Redesigning a minibinder against an FAD-dependent oxidoreductase from Propionibacterium freudenreichii

The target is an FAD-dependent oxidoreductase from Propionibacterium freudenreichii, one of a broad family of enzymes that use a bound flavin to move electrons. The sequence used here may be only one domain of it.

Target sequence: MVANGLLSPTLAGLPEKLEWPIRPVYGDVIRLRTPEHLRPLLTRTVRGLVHGRSVYIVPREDGTIVIGATEREDGRDAVLGGGVLQLLRDAQDLVPAVAELELVEATARPRPGTPDNAPILGPIAPGLIADTGTYRHGILLSAQTAVVVADLVDGTAADDEWRAFDPWRWSKQEALA

The binder is a minibinder of 68 residues.

Starting sequence: GLEDIVEYEVENDVKYDVDDDEIYVVVEDDKDTGKRKVYVIYRVDDKLKALEVPESAYGNLNLILLLL

Backbone model:
Amino acid sequence: MVANGLLSPTLAGLPEKLEWPIRPVYGDVIRLRTPEHLRPLLTRTVRGLVHGRSVYIVPREDGTIVIGATEREDGRDAVLGGGVLQLLRDAQDLVPAVAELELVEATARPRPGTPDNAPILGPIAPGLIADTGTYRHGILLSAQTAVVVADLVDGTAADDEWRAFDPWRWSKQEALA
Amino acid sequence: GLEDIVEYEVENDVKYDVDDDEIYVVVEDDKDTGKRKVYVIYRVDDKLKALEVPESAYGNLNLILLLL
Repeated sequence: MVANGLLSPTLAGLPEKLEWPIRPVYGDVIRLRTPEHLRPLLTRTVRGLVHGRSVYIVPREDGTIVIGATEREDGRDAVLGGGVLQLLRDAQDLVPAVAELELVEATARPRPGTPDNAPILGPIAPGLIADTGTYRHGILLSAQTAVVVADLVDGTAADDEWRAFDPWRWSKQEALA
Repeated sequence: GLEDIVEYEVENDVKYDVDDDEIYVVVEDDKDTGKRKVYVIYRVDDKLKALEVPESAYGNLNLILLLL
């Protein structure tokens, strides 16, 4: 069984000694439609770092693109106008034609945030694997997460490079006198 | 224009975690000149390549991303 996201702590049965320091991190995300005369707009996902701000632009087969995400811990479960403005300006620096697209939807959804901004991925009890995804690059890293989860389900140990995602990394080892 | 783009191969660089199906773009200001700098990083045949996109080619950036 795989436990994920902000709702995992509400399930009974988490191990008593497991620290679960998950907090909601909200992100504004927008969806745009590409007019037919501009298609195809992109054939690959574009990740950007625009003056230090992360942004992603994900093309969909239906001719839409998804642009995200802002990052805020303000508890506001609503799309912010400033978030939409930032996403459009940053995306336009990467893909100038964004200004010609049709805005279809804006959403704001919480995702699990951790103290070190790395996801949680790994076993937390017999038969239970925690998987919170990647809160900064959730869409872009889902394929890597799926491979690691499949390895853990099959009983194959994850590569050492995934140890940074250990669910137990904030839990104190009992000190022996 | 497009003829002003400089391309090079990025060796031994673990800084950019870029999959075959994505492109990574950095937009920042040059510390010395204050002018915008745009770098496009992508993977071809398991190797990282980078384009330095000069201001004269910014109008073509969408086309560059589409053609990679």

The site is centered on a target strand running from Arg44 to Val50. Beside it lie a loop, Pro40 to Thr43, and a helical stretch from Gln92 to Ala97 that offers Leu94, Val95 and Pro96 as greasy surface and Asp93 as a negative charge. Arg44 and Arg47 make the strand itself positively charged.

The binder's second strand, around Glu22 to Asp29, lined up against the target strand through backbone hydrogen bonds from Ile23, Val25 and Val27. Binder Glu22 formed a salt bridge with target Arg47, and binder Arg36 formed one with target Asp93. The binder's helix, carrying Tyr58, Leu61, Asn62, Leu65 and Leu66, lay over the target's loop and helical stretch. The structures are computed models, and whether an edit helped, hurt or did nothing was likewise judged by computation, not by experiment.

The first round made the edit V27Y in the binder's pairing strand, and it was predicted to destabilize the complex. The strand's backbone hydrogen bonds to target Leu49 and His51 survived, and Tyr27 reached His51 and Asp93 as well as Val50. Elsewhere, binder Asn62 lost its hydrogen bond to the backbone of target Leu41, and Leu65 lost its packing on Leu42. The larger ring may have crowded the neighboring helix. The parent sequence stayed as it was.

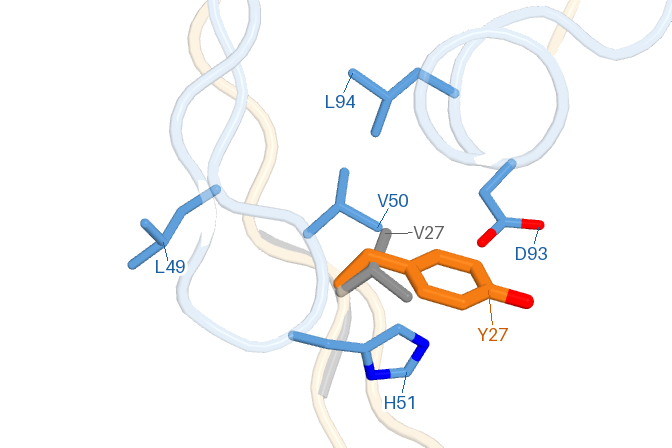
Close-up of V27Y, with the old side chain in gray, the new one in orange and target residues Leu49, Val50, His51, Asp93 and Leu94 in blue. These views use one predicted model apiece and draw its polar contacts as dashes; only those that persist from model to model count as bonds in the text.

Another round paired E22Q, on the same strand, with L61W, on the helix. Together they were predicted to destabilize the complex strongly, and neither was kept. Gln22 still packed on target Thr45 and Arg47 but, being uncharged, gave up the salt bridge to Arg47. Trp61 covered both Leu94 and Pro96 of the target. The modelled pose shifted, so the harm cannot be assigned to one edit, though losing a charge pair is a plausible part of it.

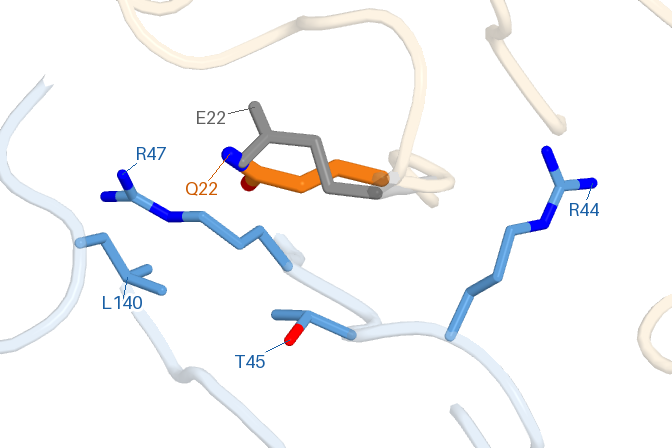
Close-up of E22Q, with target residues Arg44, Thr45, Arg47 and Leu140 drawn.

D17E and E22G were then tried together, and the pair was predicted to destabilize the complex. The parent sequence was retained. Asp17, in the loop before the strand, had made a backbone hydrogen bond to target Arg47; Glu17 packed on Leu140 instead. Gly22 made a backbone hydrogen bond to Arg44 but had no side chain with which to pack on Thr45 or pair with Arg47. That missing charge probably mattered, although the round does not separate the two edits.

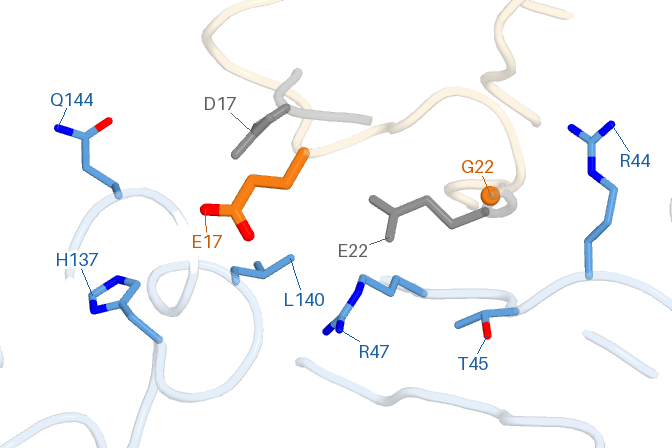
Close-up of D17E and E22G, with target residues Arg44, Thr45, Arg47, His137, Leu140 and Gln144 drawn.

D29N, at the end of the pairing strand, was combined with N62Q on the helix. This pair was predicted to stabilize the complex, and both edits were carried forward into the parent sequence. Residue 29 made only slight contact with target His51 before and after. At 62, the shorter Asn had hydrogen bonded to the backbone of Leu41; Gln62 bonded to the backbone of Ala97 and packed on Val95 and Pro96. The extra length probably helped it reach across the helical stretch, but D29N was never tested alone.

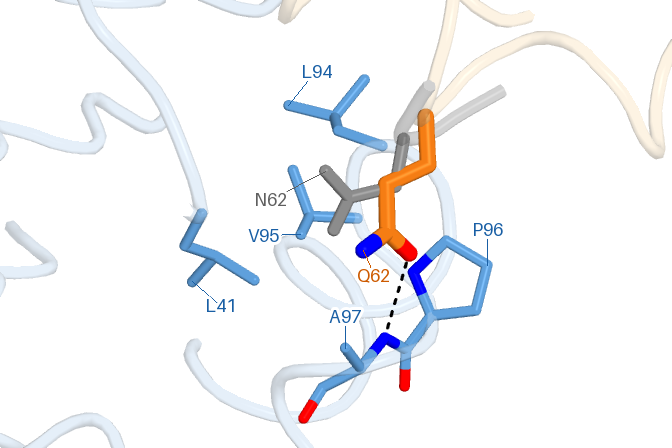
Close-up of N62Q, with target residues Leu41, Leu94, Val95, Pro96 and Ala97 drawn.

The following round put methionine at two helix positions, Y58M and Q62M, and was predicted to destabilize the complex. The parent sequence kept Tyr58 and Gln62. Tyr58 had packed on target Asp93 and hydrogen bonded to its backbone, whereas Met58 held no lasting contact with the target. Met62 packed on Val95, Pro96 and Ala97 but lost the hydrogen bond to Ala97. Methionine cannot replace the polar groups of either residue, which may explain the loss; the shares of the two edits remain unknown.

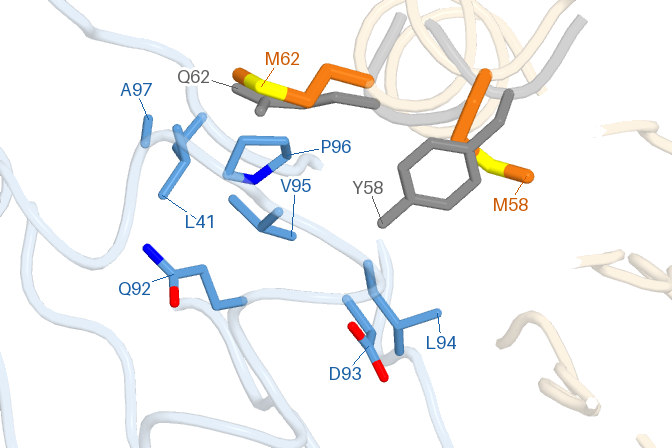
Close-up of Y58M and Q62M, with target residues Leu41, Gln92, Asp93, Leu94, Val95, Pro96 and Ala97 drawn.

E22V and L65A came together, and the complex was predicted to be strongly destabilized. Neither edit was adopted. Val22 kept its packing on target Thr45 and Arg47 without the salt bridge. Leu65 had lightly touched Leu42, Val46, Leu94 and Val95, while the smaller Ala65 touched only Leu42. The pose moved again, and both the lost charge and the lost bulk are reasonable suspects.

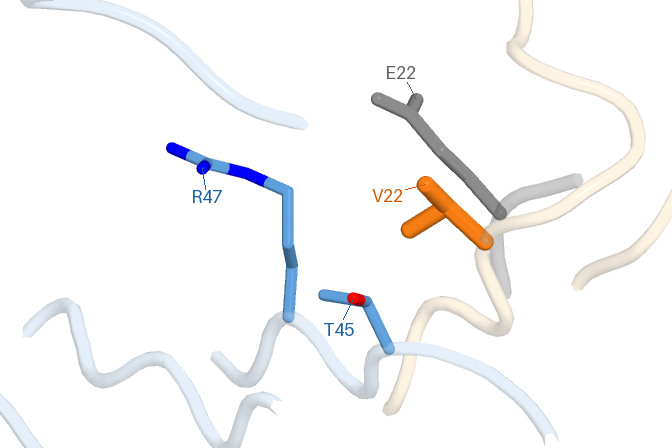
Close-up of E22V, with the old binder laid onto the new pose and target residues Thr45 and Arg47 drawn.

L65P, a single edit on the helix, was predicted to destabilize the complex, so Leu65 remained. Pro65 actually packed on target Leu42 and Val46, but Tyr58 lost its hydrogen bond to the backbone of Asp93 and Leu61 moved its packing from Leu94 to Pro96. Proline fits poorly within helices, so a disturbed helix is a likely cause.

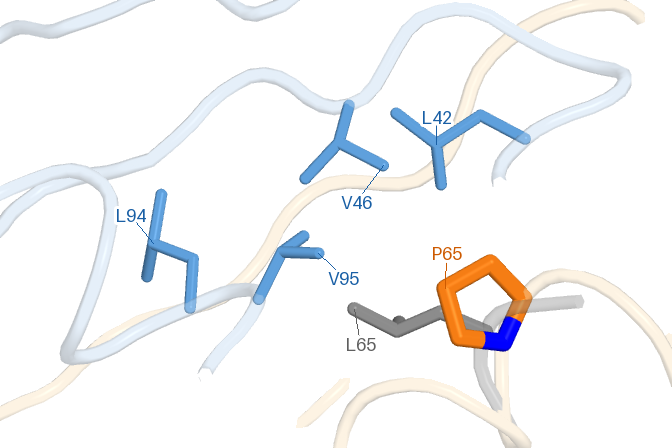
Close-up of L65P, with target residues Leu42, Val46, Leu94 and Val95 drawn.

Y24E and V25I, neighbors on the pairing strand, were predicted to leave the stability of the complex about the same, and the parent sequence was not changed. Glu24 only grazed target Arg47, on which Tyr24 had packed. Ile25 repeated what Val25 did, packing on Val46 and Leu94 and keeping its backbone hydrogen bonds to Arg47 and Leu49. Because the edits were made together, small opposing effects could be hidden.

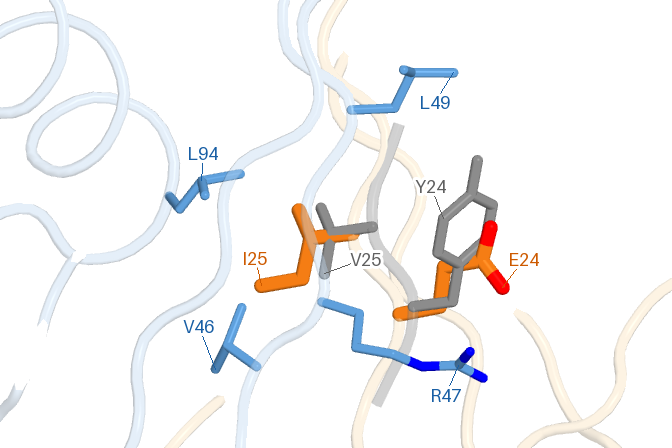
Close-up of Y24E and V25I, with target residues Val46, Arg47, Leu49 and Leu94 drawn.

V18Q, in the loop leading into the strand, was predicted to destabilize the complex strongly, and Val18 was kept. This binder residue had only brushed target Arg47, and Gln18 settled on nothing in particular. The pose shifted, and Asp21 exchanged its backbone hydrogen bonding with Thr45 for a bond to Arg44. So slight a direct contact does not explain so large an effect.

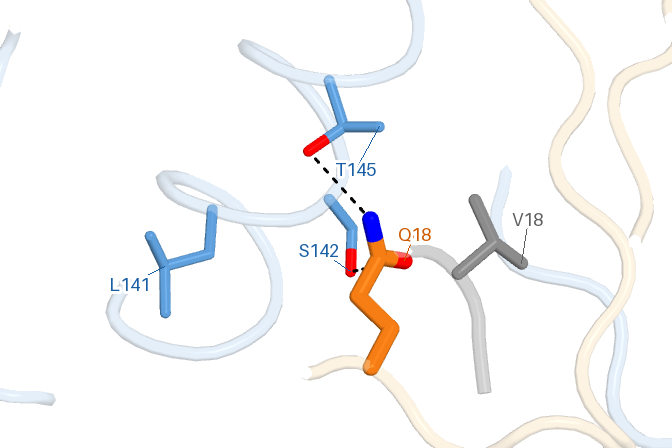
Close-up of V18Q, with the old binder laid onto the new pose and target residues Leu141, Ser142 and Thr145 drawn.

In the round testing Y42F, on the binder's third strand, the complex was predicted to be about equally stable, and the edit was not carried forward. Tyr42 had touched target Arg44 only lightly, and Phe42 lost even that. The hydroxyl seems to have contributed little here.

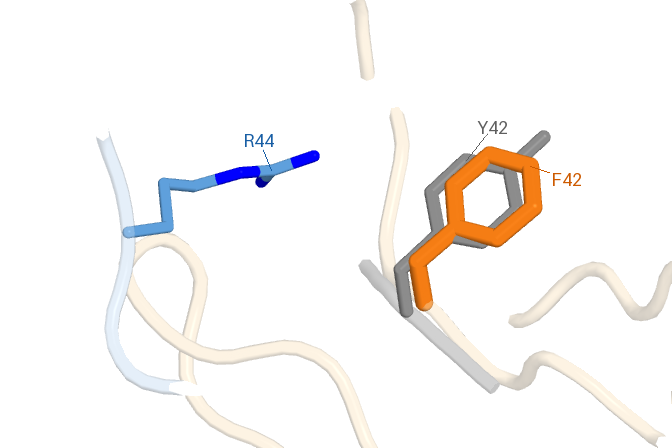
Close-up of Y42F, with target residue Arg44 drawn.

Two shortened acids, E28D and E52D, were predicted to destabilize the complex, and the parent sequence retained both glutamates. Residue 28 touched target His51 lightly before and after, adding Gly52 as Asp; residue 52 did not contact the target in either form. Tyr58 lost its hydrogen bond to the backbone of Asp93, and Gln62 its packing on Pro96, but the direct contacts do not show why.

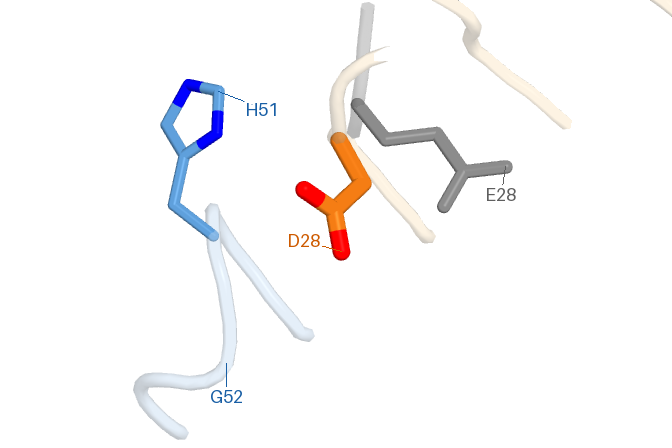
Close-up of E28D, with target residues His51 and Gly52 drawn.

L65F returned to the helix and was predicted to leave the complex about as stable as before; Leu65 stayed. Phe65 packed on target Leu42 and Val46, while Tyr58 lost its hydrogen bond to Asp93 and Val25 its packing on Val46. The aromatic ring's added contact may have been offset by those losses.

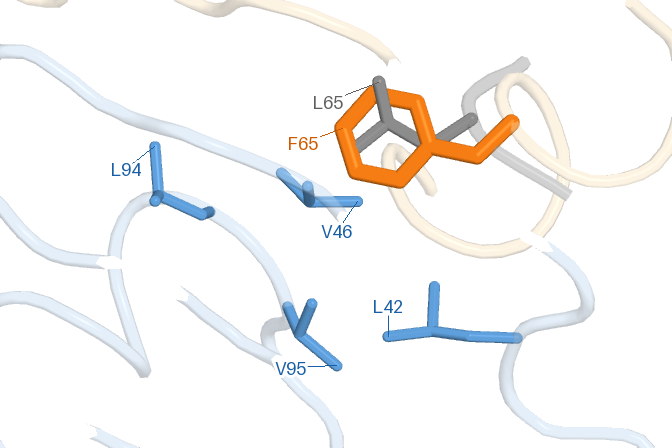
Close-up of L65F, with target residues Leu42, Val46, Leu94 and Val95 drawn.

D21S, in the loop just before the pairing strand, was predicted to have little effect on the stability of the complex, and Asp21 was kept. The contact here was a backbone hydrogen-bonding pair with target Thr45, and Ser21 preserved it. An interaction made by the backbone would be expected to tolerate a new side chain.

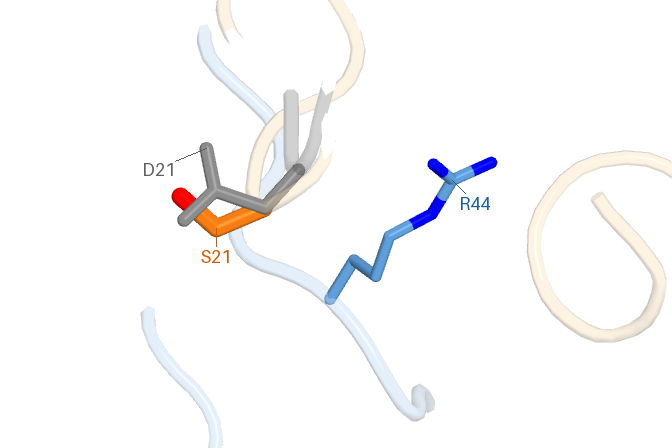
Close-up of D21S, with target residue Arg44 drawn.

I23H on the strand and L61F on the helix were predicted, as a pair, to destabilize the complex, and neither entered the parent sequence. His23 still packed on target Arg44 and kept the backbone hydrogen bonds to Thr45 and Arg47; Phe61 still packed on Leu94. Gln62 lost its packing on Val95. With the main contacts preserved, the interface offers no clear reason for the result.

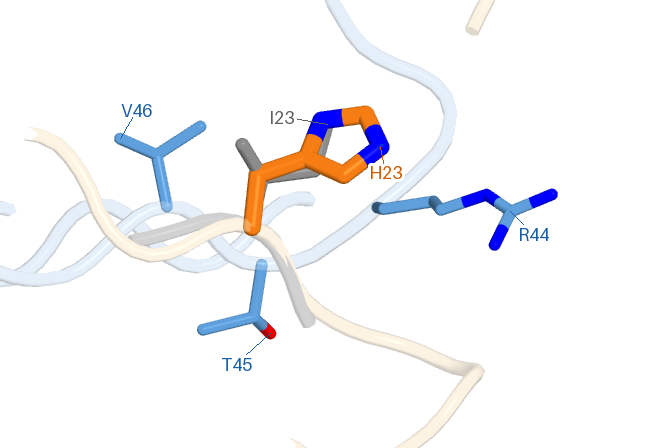
Close-up of I23H, with target residues Arg44, Thr45 and Val46 drawn.

V25M, at the middle of the pairing strand, was predicted to stabilize the complex and was carried forward, joining D29N and N62Q. Met25 packed on target Val46 and Leu94, as Val25 had, and kept the backbone hydrogen bonds to Arg47 and Leu49. Nearby, Val27 gained packing on Asp93, and Tyr58 gained packing on Pro96 and a hydrogen bond to the backbone of Gln92. The longer, flexible side chain may simply fill this greasy patch better.

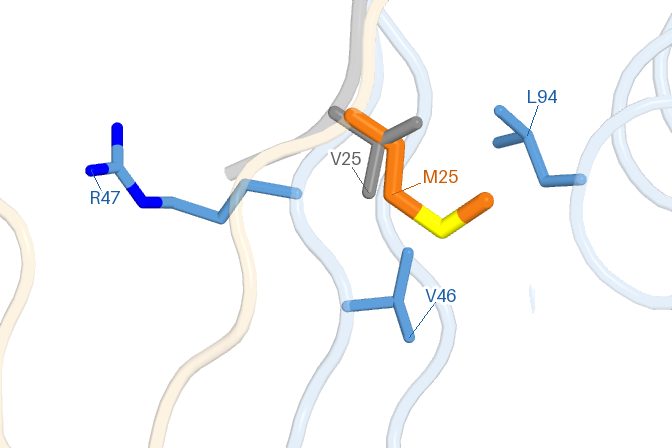
Close-up of V25M, with target residues Val46, Arg47 and Leu94 drawn.

L61H was then tried on the helix and was predicted to destabilize the complex, so Leu61 was retained. His61 kept the packing on target Pro96 and added a hydrogen bond to the backbone of Leu94. Against that, Gln62 lost its hydrogen bond to the backbone of Leu41, and Leu65 its packing on Val95. A more polar side chain was probably a poor match for this largely greasy surface.

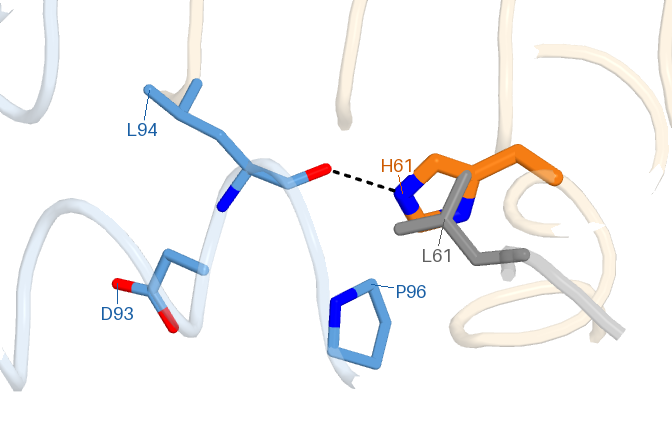
Close-up of L61H, with target residues Asp93, Leu94 and Pro96 drawn.

The best design of the run was therefore the starting sequence with D29N, N62Q and V25M, and it was predicted to stabilize the complex strongly relative to the start.

Final sequence: GLEDIVEYEVENDVKYDVDDDEIYMVVENDKDTGKRKVYVIYRVDDKLKALEVPESAYGNLQLILLLL

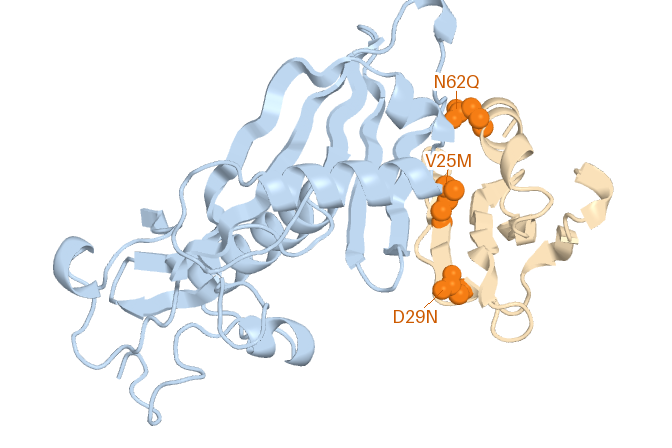
The whole final complex, with the target in pale blue, the binder in pale orange and the side chains that differ from the start as orange spheres.

The predictions favor a binder that lays a strand along target residues Arg44 to His51 and covers Leu41, Leu42 and the Gln92 to Ala97 stretch with a helix. On the strand, position 22 appears to want a negative charge facing Arg47: Gln, Gly and Val all lost the salt bridge and were predicted to be worse, though always alongside another edit. Position 25 favors a greasy side chain, with Met predicted better than Val, and Ile about even with Val when paired with Y24E. Position 27 favors Val over the bulkier Tyr.

On the helix, position 62 seems to want a long side chain that can both pack and hydrogen bond, as Gln does, and Tyr58 appears useful beside Asp93; both readings rest on paired edits. Position 61 favors Leu: His alone was predicted to be worse, as were Trp and Phe in company with other edits. Position 65 accepts Leu or Phe, while Pro is best avoided and Ala is doubtful. Val18 is also best left alone, even though its contacts do not say why. By contrast, Asp21 and Tyr42 appear to have room for change.